# Substitutions in a nanobody against a myelin-associated glycoprotein-like protein

The target is the myelin-associated glycoprotein-like protein of Pseudocrenilabrinae, or possibly one domain of it.

Target sequence: MSFVTVQSVNIMTGIMLLSLLFIPKPSTACPEYSDLFITAPTEMEALSGSCLQIPCSFSAAGPVKFDIRRAVFGVWIKNHSNVNKFPNNEISNSSGTVNIYPMKITGNLKEKNCTTLFSNLTTTYTNTYYFRIMNWPFRATAACDPLKIKIK

Starting nanobody, numbered sequentially rather than by an antibody scheme: EVQLQASGGGFVQPGGSLRLSCAASGSGFSDYSIGWFRQAPGKEREFVSAIDSEDRDGSYYADSVKGRFTISRDNSKNTVYLQMNSLRAEDTATYYCAPFGSDRYIYSPKYWGQGTQVTVSS

The predicted pose of the binder on its target:
Amino acid sequence: MSFVTVQSVNIMTGIMLLSLLFIPKPSTACPEYSDLFITAPTEMEALSGSCLQIPCSFSAAGPVKFDIRRAVFGVWIKNHSNVNKFPNNEISNSSGTVNIYPMKITGNLKEKNCTTLFSNLTTTYTNTYYFRIMNWPFRATAACDPLKIKIK
Amino acid sequence: EVQLQASGGGFVQPGGSLRLSCAASGSGFSDYSIGWFRQAPGKEREFVSAIDSEDRDGSYYADSVKGRFTISRDNSKNTVYLQMNSLRAEDTATYYCAPFGSDRYIYSPKYWGQGTQVTVSS
């Protein structure tokens, strides 16, 4: 009786500890704060010297509506999604005023298509990327949908 | 960071007018675009109007209020105003102001303070 009880307690303790290790940490920044979501690969790899096409579509939520009657611009952001805190993280936009990385949106943004061609790849472009829509008064970054790109 | 407080609501008859104020405390008011939103009981919160931080995009109005409401801002007073004219019963709601900004994820509940009640009824 006591030998079986000791083994049962140890097994239960191990199972509880393993269960606690697998509990995902809640992300309070994403579900509460994003009015933009993209559907795109979560991870992509490419070779240095090549090009990468990123299939991408988006959906908008929240009380301010996305509206194709207004001007629509797309923005790619590297590393961290908060461009005001890290303004140099905006690396390309569809208006052409920022063109630091050769990421060109080839999709029609008014059809919610953000498909992008990333050209002339170098290993320095290995990073996490975020997509943002500017459609005043709708403005949002898809902070819950990072895209990780590795260039080898 | 910026905290916003809406005020100026009240009871008014149809066709009347009210002016709401959205006063900011904390830092960085001039960096934020500000939006007005409203919520009637049992309904989703809806967008009313917004004003850009740098006047690049100017003012925008939901179709339901365009021509009747005017948004303005006074950065020297850290305040945004919503002048509401020709009020209708369907304008009855709690009105909230919230920051729009490139450094904030809009619609976060922690930036939406208490609202101000507007009641339009005969």

Every structure and binding effect described here is a computational prediction, not a measurement.

## Asp57Ile

Asp57Ile, in the nanobody's CDR2 loop, is predicted to diminish binding. The original aspartate rests against the target's Trp136 and forms a salt bridge with its Arg139. Isoleucine still meets the tryptophan but cannot pair with the arginine, and a purely hydrophobic side chain may be a poor fit so near a charge. The starting design remains the current lead.

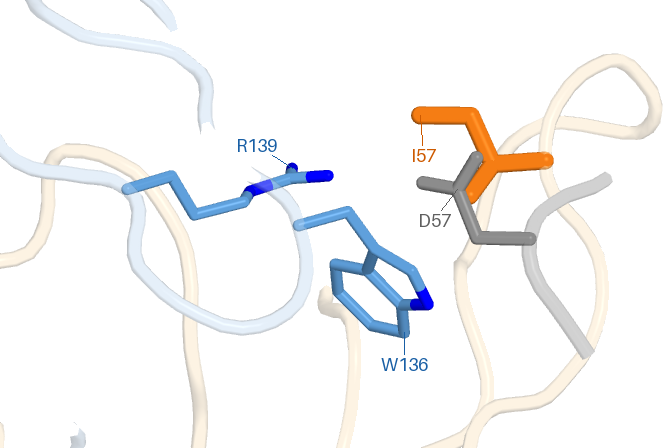
Asp57Ile, with the old side chain in gray, the new one in orange, and target residues Trp136 and Arg139 in blue. The close-ups each come from a single predicted structure, whose polar contacts are dashed; the discussion ignores those that don't recur across predictions.

## Asp57Glu

With Asp57Glu, predicted binding is stronger, and this variant becomes the current lead. Glutamate keeps the contact with target Trp136, yet it too lacks the salt bridge to Arg139, so losing that bridge cannot by itself explain the isoleucine result. A negative charge in this neighborhood may be useful even without direct pairing, although the contacts do not show why glutamate surpasses aspartate.

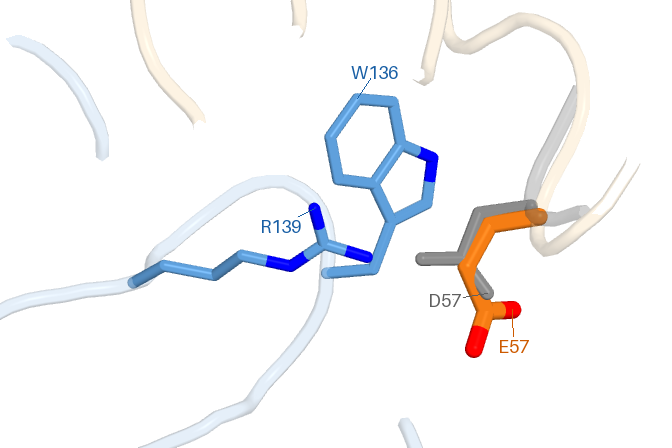
Asp57Glu beside target residues Trp136 and Arg139.

## Gly58Met

Gly58Met, at the next CDR2 position, is predicted to be very harmful. Glycine only grazes target Trp136. Methionine settles against the ring, but the nanobody's Glu57 loses its own contact there. The long side chain may displace its neighbor or reshape the loop, so a new contact need not be a net gain. Gly58 stays.

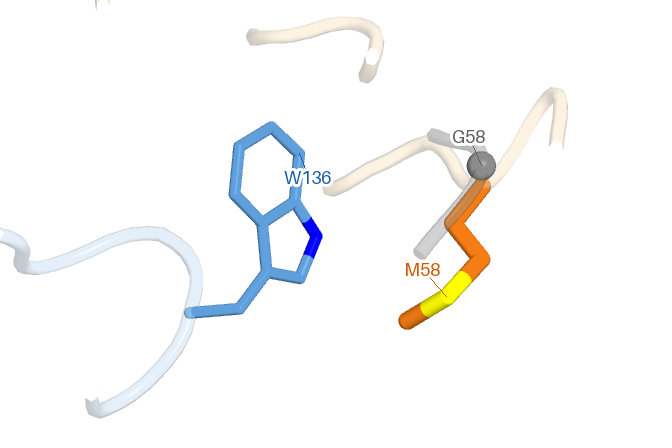
Gly58Met next to the target's Trp136.

## Ser59Tyr

The CDR2 variant Ser59Tyr underperforms the current lead in silico and is set aside. Neither serine nor tyrosine makes more than a glancing contact with target Trp136. Next door, the nanobody's Tyr60 loses both its hydrogen bond and its packing with target Arg70. That indirect loss may account for the result, even though a potentially repulsive approach between nanobody Arg56 and target Arg139 also disappears.

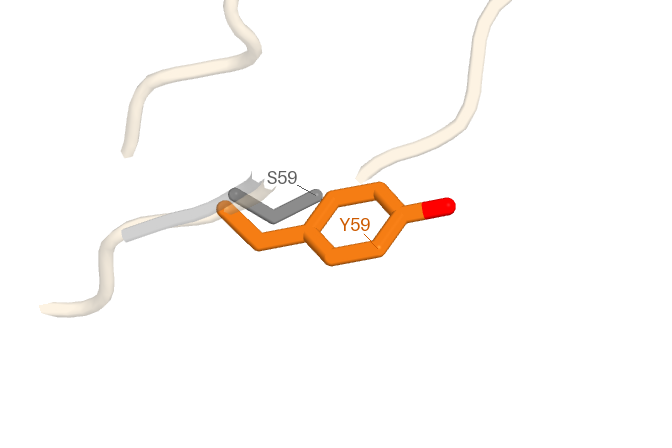
Ser59Tyr, with no target residue near enough to be drawn.

## Ser108Asn

In CDR3, Ser108Asn is predicted to be harmless but brings no benefit, so serine is retained. Both small polar residues lie against the target's Tyr33, and the amide of asparagine finds no additional partner.

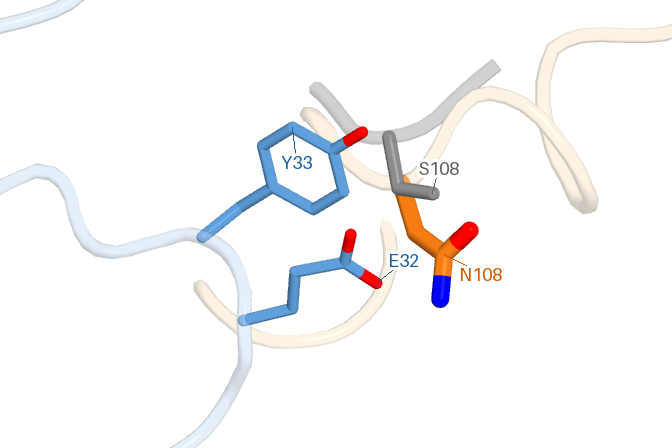
Ser108Asn with target residues Glu32 and Tyr33.

## Asp52Tyr

Predicted binding is far weaker with Asp52Tyr, and the current lead is unchanged. This CDR2 aspartate sits against target Trp136 and forms a salt bridge with Arg139. The variant cannot be placed on the target reliably, so there are no new contacts to interpret. A reasonable inference is that removing the charge, adding a bulky ring, or both, disrupts a central part of the interface.

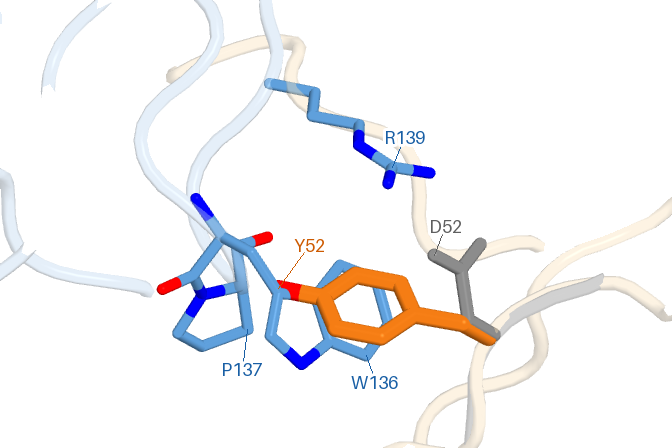
Asp52Tyr, with the variant laid onto the earlier design's pose beside target residues Trp136, Pro137 and Arg139.

## Phe100Ile

Phe100Ile, in CDR3, is predicted to boost binding and is carried forward. Phenylalanine touches the target's Val64, Trp136 and Pro137, whereas isoleucine keeps only Trp136. The nanobody also shifts on the target, and its Arg56 no longer lies close to target Arg139. The smaller hydrophobic side chain may allow a better overall fit, which would matter more than the local packing it gives up.

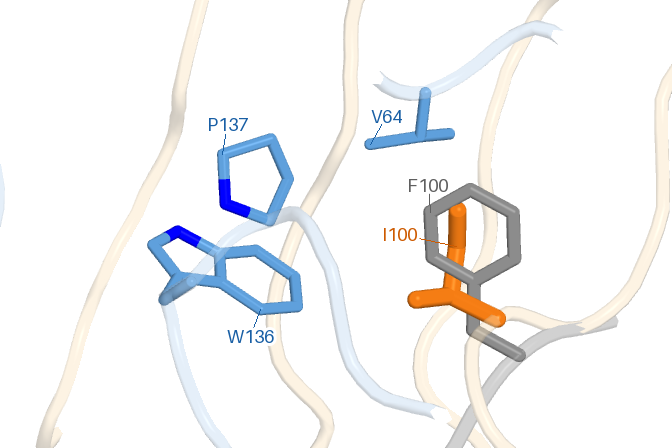
Phe100Ile among target residues Val64, Trp136 and Pro137.

## Glu57Trp/Gly101Tyr

Together, Glu57Trp and Gly101Tyr are expected to hurt binding severely. In the current lead, Glu57 leans on target Trp136, and the backbone of Gly101 in CDR3 hydrogen-bonds to target Arg132. Both interactions vanish and the pose moves: Trp57 finds no stable partner, and Tyr101 merely brushes target Arg139. Either large ring could be responsible, and neither is kept.

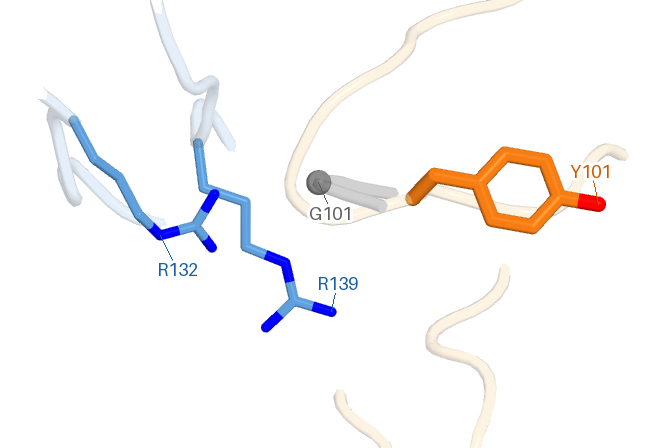
The Gly101Tyr substitution with target residues Arg132 and Arg139.

## Gly58Tyr

Gly58Tyr underperforms by a wide margin in silico and is discarded. Like methionine before it, tyrosine turns a marginal contact with target Trp136 into real packing while the nanobody's Glu57 loses its hold on that ring. This time the pose shifts as well. The same pattern from two quite different side chains suggests that bulk is the problem at position 58.

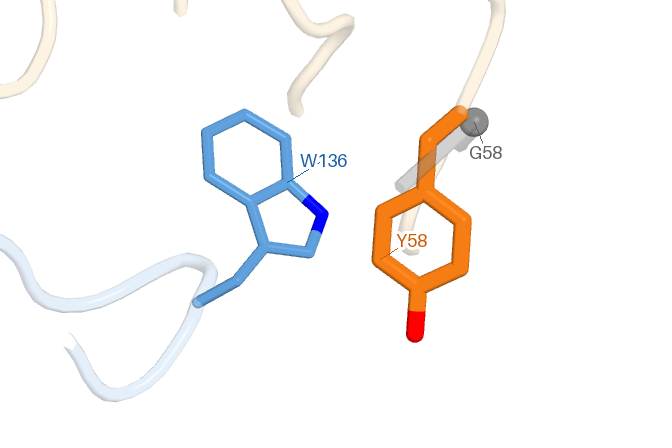
Gly58Tyr alongside the target's Trp136.

## Tyr105Ser

Tyr105Ser leaves predicted binding about the same. The CDR3 tyrosine only skims target Pro31, while serine lies against the target's Tyr33 and Ser34 and hydrogen-bonds to Asp35. These added contacts bring no evident advantage, perhaps because polar groups must give up bonds to water to make them. The current lead keeps Tyr105.

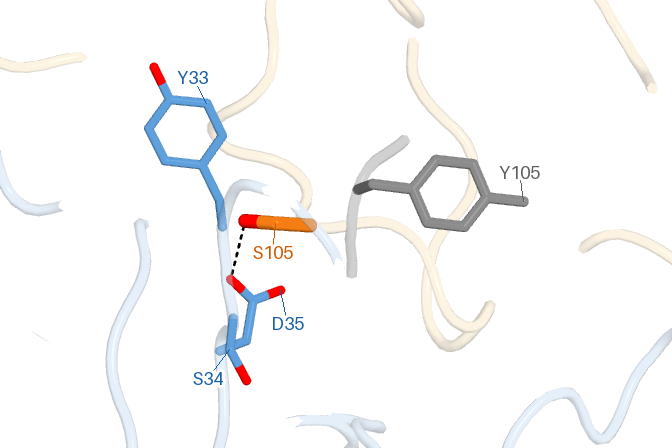
Tyr105Ser, with the old binder laid onto the new pose near target residues Tyr33, Ser34 and Asp35.

## Arg104Gly

Arg104Gly, also in CDR3, is expected neither to help nor to hurt, and is not adopted. Arginine scarcely reaches target Asn82, and glycine has only faint contact with the target's Pro31, Tyr33 and Ser34. Since a long, charged side chain can be removed with so little effect, it probably contributes little to the interface.

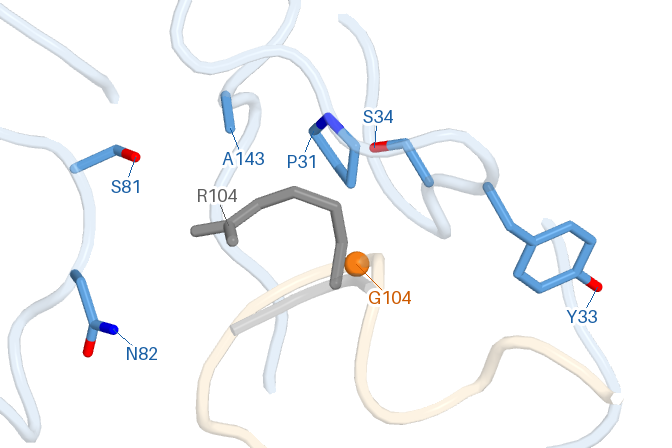
Arg104Gly with target residues including Pro31, Tyr33, Ser34 and Asn82.

## Ser33Ala/Tyr107Asn

Ser33Ala/Tyr107Asn outperforms the current lead in silico and takes its place. In CDR1, alanine preserves serine's packing against target Trp136 but gives up a hydrogen bond to Arg139. In CDR3, asparagine maintains tyrosine's contact with target Tyr33 and adds a hydrogen bond to Asp35, whose carboxylate is a natural partner for an amide.

The predicted gain comes even though nanobody Arg56 is again near target Arg139. The new hydrogen bond is a plausible contributor, but neither substitution is tested alone, so the credit belongs to the pair.

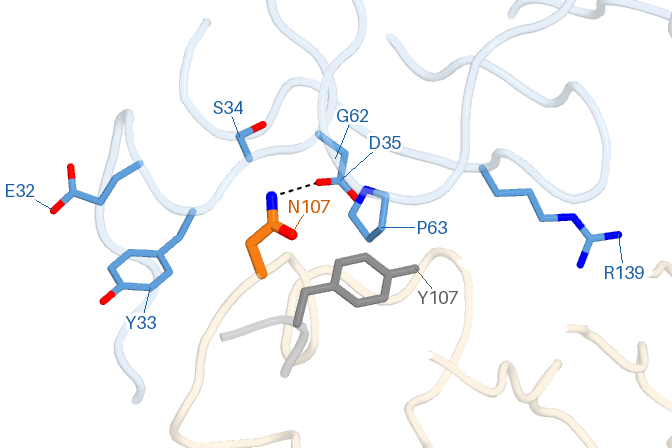
The Tyr107Asn substitution with target residues including Tyr33, Ser34, Asp35 and Arg139.

## Gly101Tyr/Ser108Gly

The CDR3 pair Gly101Tyr/Ser108Gly is predicted to be harmful and is dropped. Tyrosine at 101 again lacks glycine's backbone hydrogen bond to target Arg132, offering only light touches on Asn84 and Arg139. Glycine at 108 loses serine's contact with target Tyr33. Both variants containing Tyr101 fare poorly, which suggests that glycine suits this position, although each carries a second substitution that could share the blame.

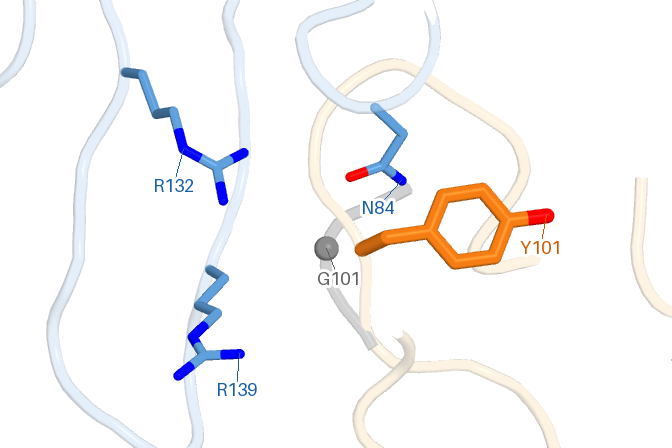
The Gly101Tyr substitution near target residues Asn84, Arg132 and Arg139.

## Tyr32Ile/Asn107Asp

Predicted binding hardly changes with Tyr32Ile/Asn107Asp, so the current lead stands. Tyr32 in CDR1 rests on target Asn84, and Asn107 engages the target's Tyr33 and Asp35. Neither replacement holds a steady contact, and the nanobody's Pro109 also comes away from Tyr33. Aspartate at 107 might be repelled by target Asp35, but the contacts do not explain why these losses cost so little. The result cautions against treating the Asn107 hydrogen bond as essential.

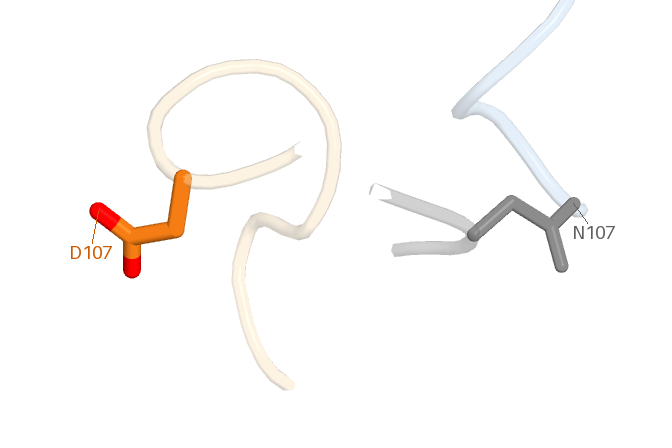
The Asn107Asp substitution, with the old binder laid onto the new pose and no target residue close enough to be drawn.

## Ala50Gly/Pro109His

Ala50Gly/Pro109His performs on a par with the current lead in silico and is not taken up. Removing the methyl group at CDR2 position 50 leaves only a slight contact with target Trp136, and histidine in CDR3 does not maintain proline's packing against target Tyr33. Meanwhile the nanobody's Ile100, which lies against target Arg139 in the current lead, regains contact with Trp136. That rearrangement may offset the losses.

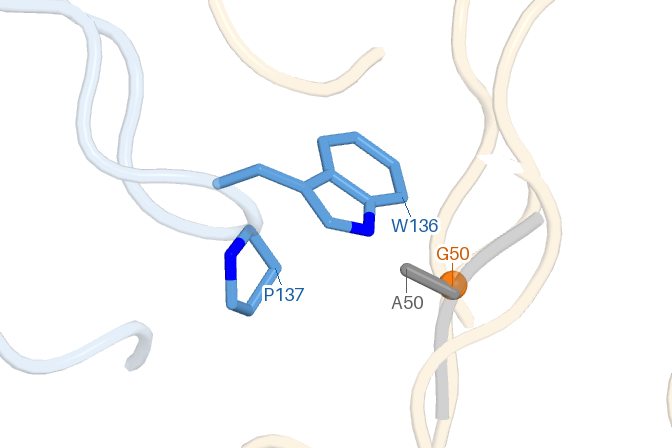
The Ala50Gly substitution beside target residues Trp136 and Pro137.

## Gly58Pro

Gly58Pro is predicted to be harmless, though no improvement, and glycine stays. Where glycine only grazes target Trp136, proline makes a backbone hydrogen bond to it. Nanobody Arg56 moves away from target Arg139, while Tyr60 loses its hydrogen bond and packing with target Arg70, so gains and losses may cancel. Unlike methionine and tyrosine, compact proline leaves the Glu57 contact intact, which suggests that this position limits size without strictly requiring glycine.

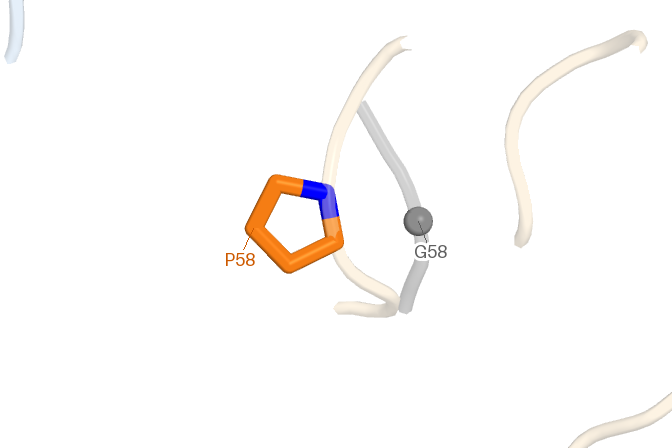
Gly58Pro, with no target residue close enough to appear.

## The final design

The best design overall is the lead established by Ser33Ala/Tyr107Asn, which differs from the start by Ser33Ala/Asp57Glu/Phe100Ile/Tyr107Asn. Its predicted binding is far stronger than that of the starting nanobody, and its interface is modelled with confidence.

Final sequence: EVQLQASGGGFVQPGGSLRLSCAASGSGFSDYAIGWFRQAPGKEREFVSAIDSEDREGSYYADSVKGRFTISRDNSKNTVYLQMNSLRAEDTATYYCAPIGSDRYINSPKYWGQGTQVTVSS

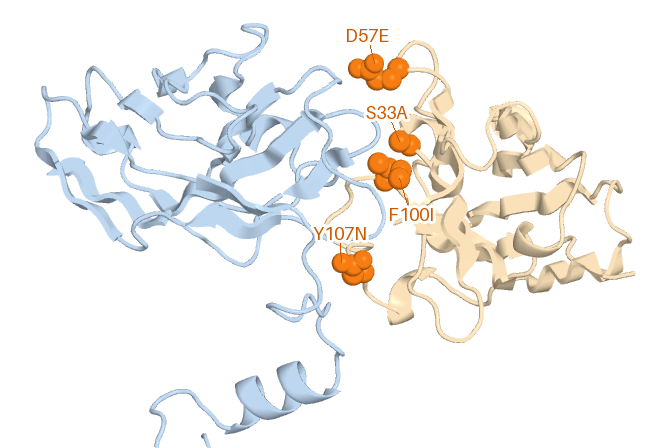
The whole final complex, with the target in pale blue, the nanobody in pale orange, and side chains that differ from the start as orange spheres.

## What this target wants from a binder

The predictions favor a binder organized around the target's Trp136 and Arg139. The nanobody surrounds the tryptophan with small side chains at 33 and 50 and acidic ones at 52 and 57. Asp52 supplies the salt bridge to Arg139, and glutamate is the best residue tried at 57. At 100, isoleucine is preferred to the larger phenylalanine.

Framework aromatics extend the modelled interface: Phe37 and Phe47 cover the hydrophobic patch formed by the target's Pro63, Val64 and Pro137, and Tyr60 engages its Arg70 and Pro137. None is substituted, so their importance is inferred from contacts alone, as is that of Asp103, which hydrogen-bonds to target Ser81 and Asn82. Elsewhere in CDR3, the Gly101 backbone bonds to target Arg132, and the compact residues at 107 to 109 lie along target Tyr33, with Asn107 reaching Asp35. That stretch tolerates several substitutions, and positions 104 and 105 also appear permissive.

The predictions argue against large side chains at 52, 58 and 59, a hydrophobic residue at 57 and, less certainly, tyrosine at 101. Every variant that introduces a tyrosine or tryptophan has weaker predicted binding, so the favored design keeps the surface around target Trp136 uncrowded and retains negative charge near Arg139.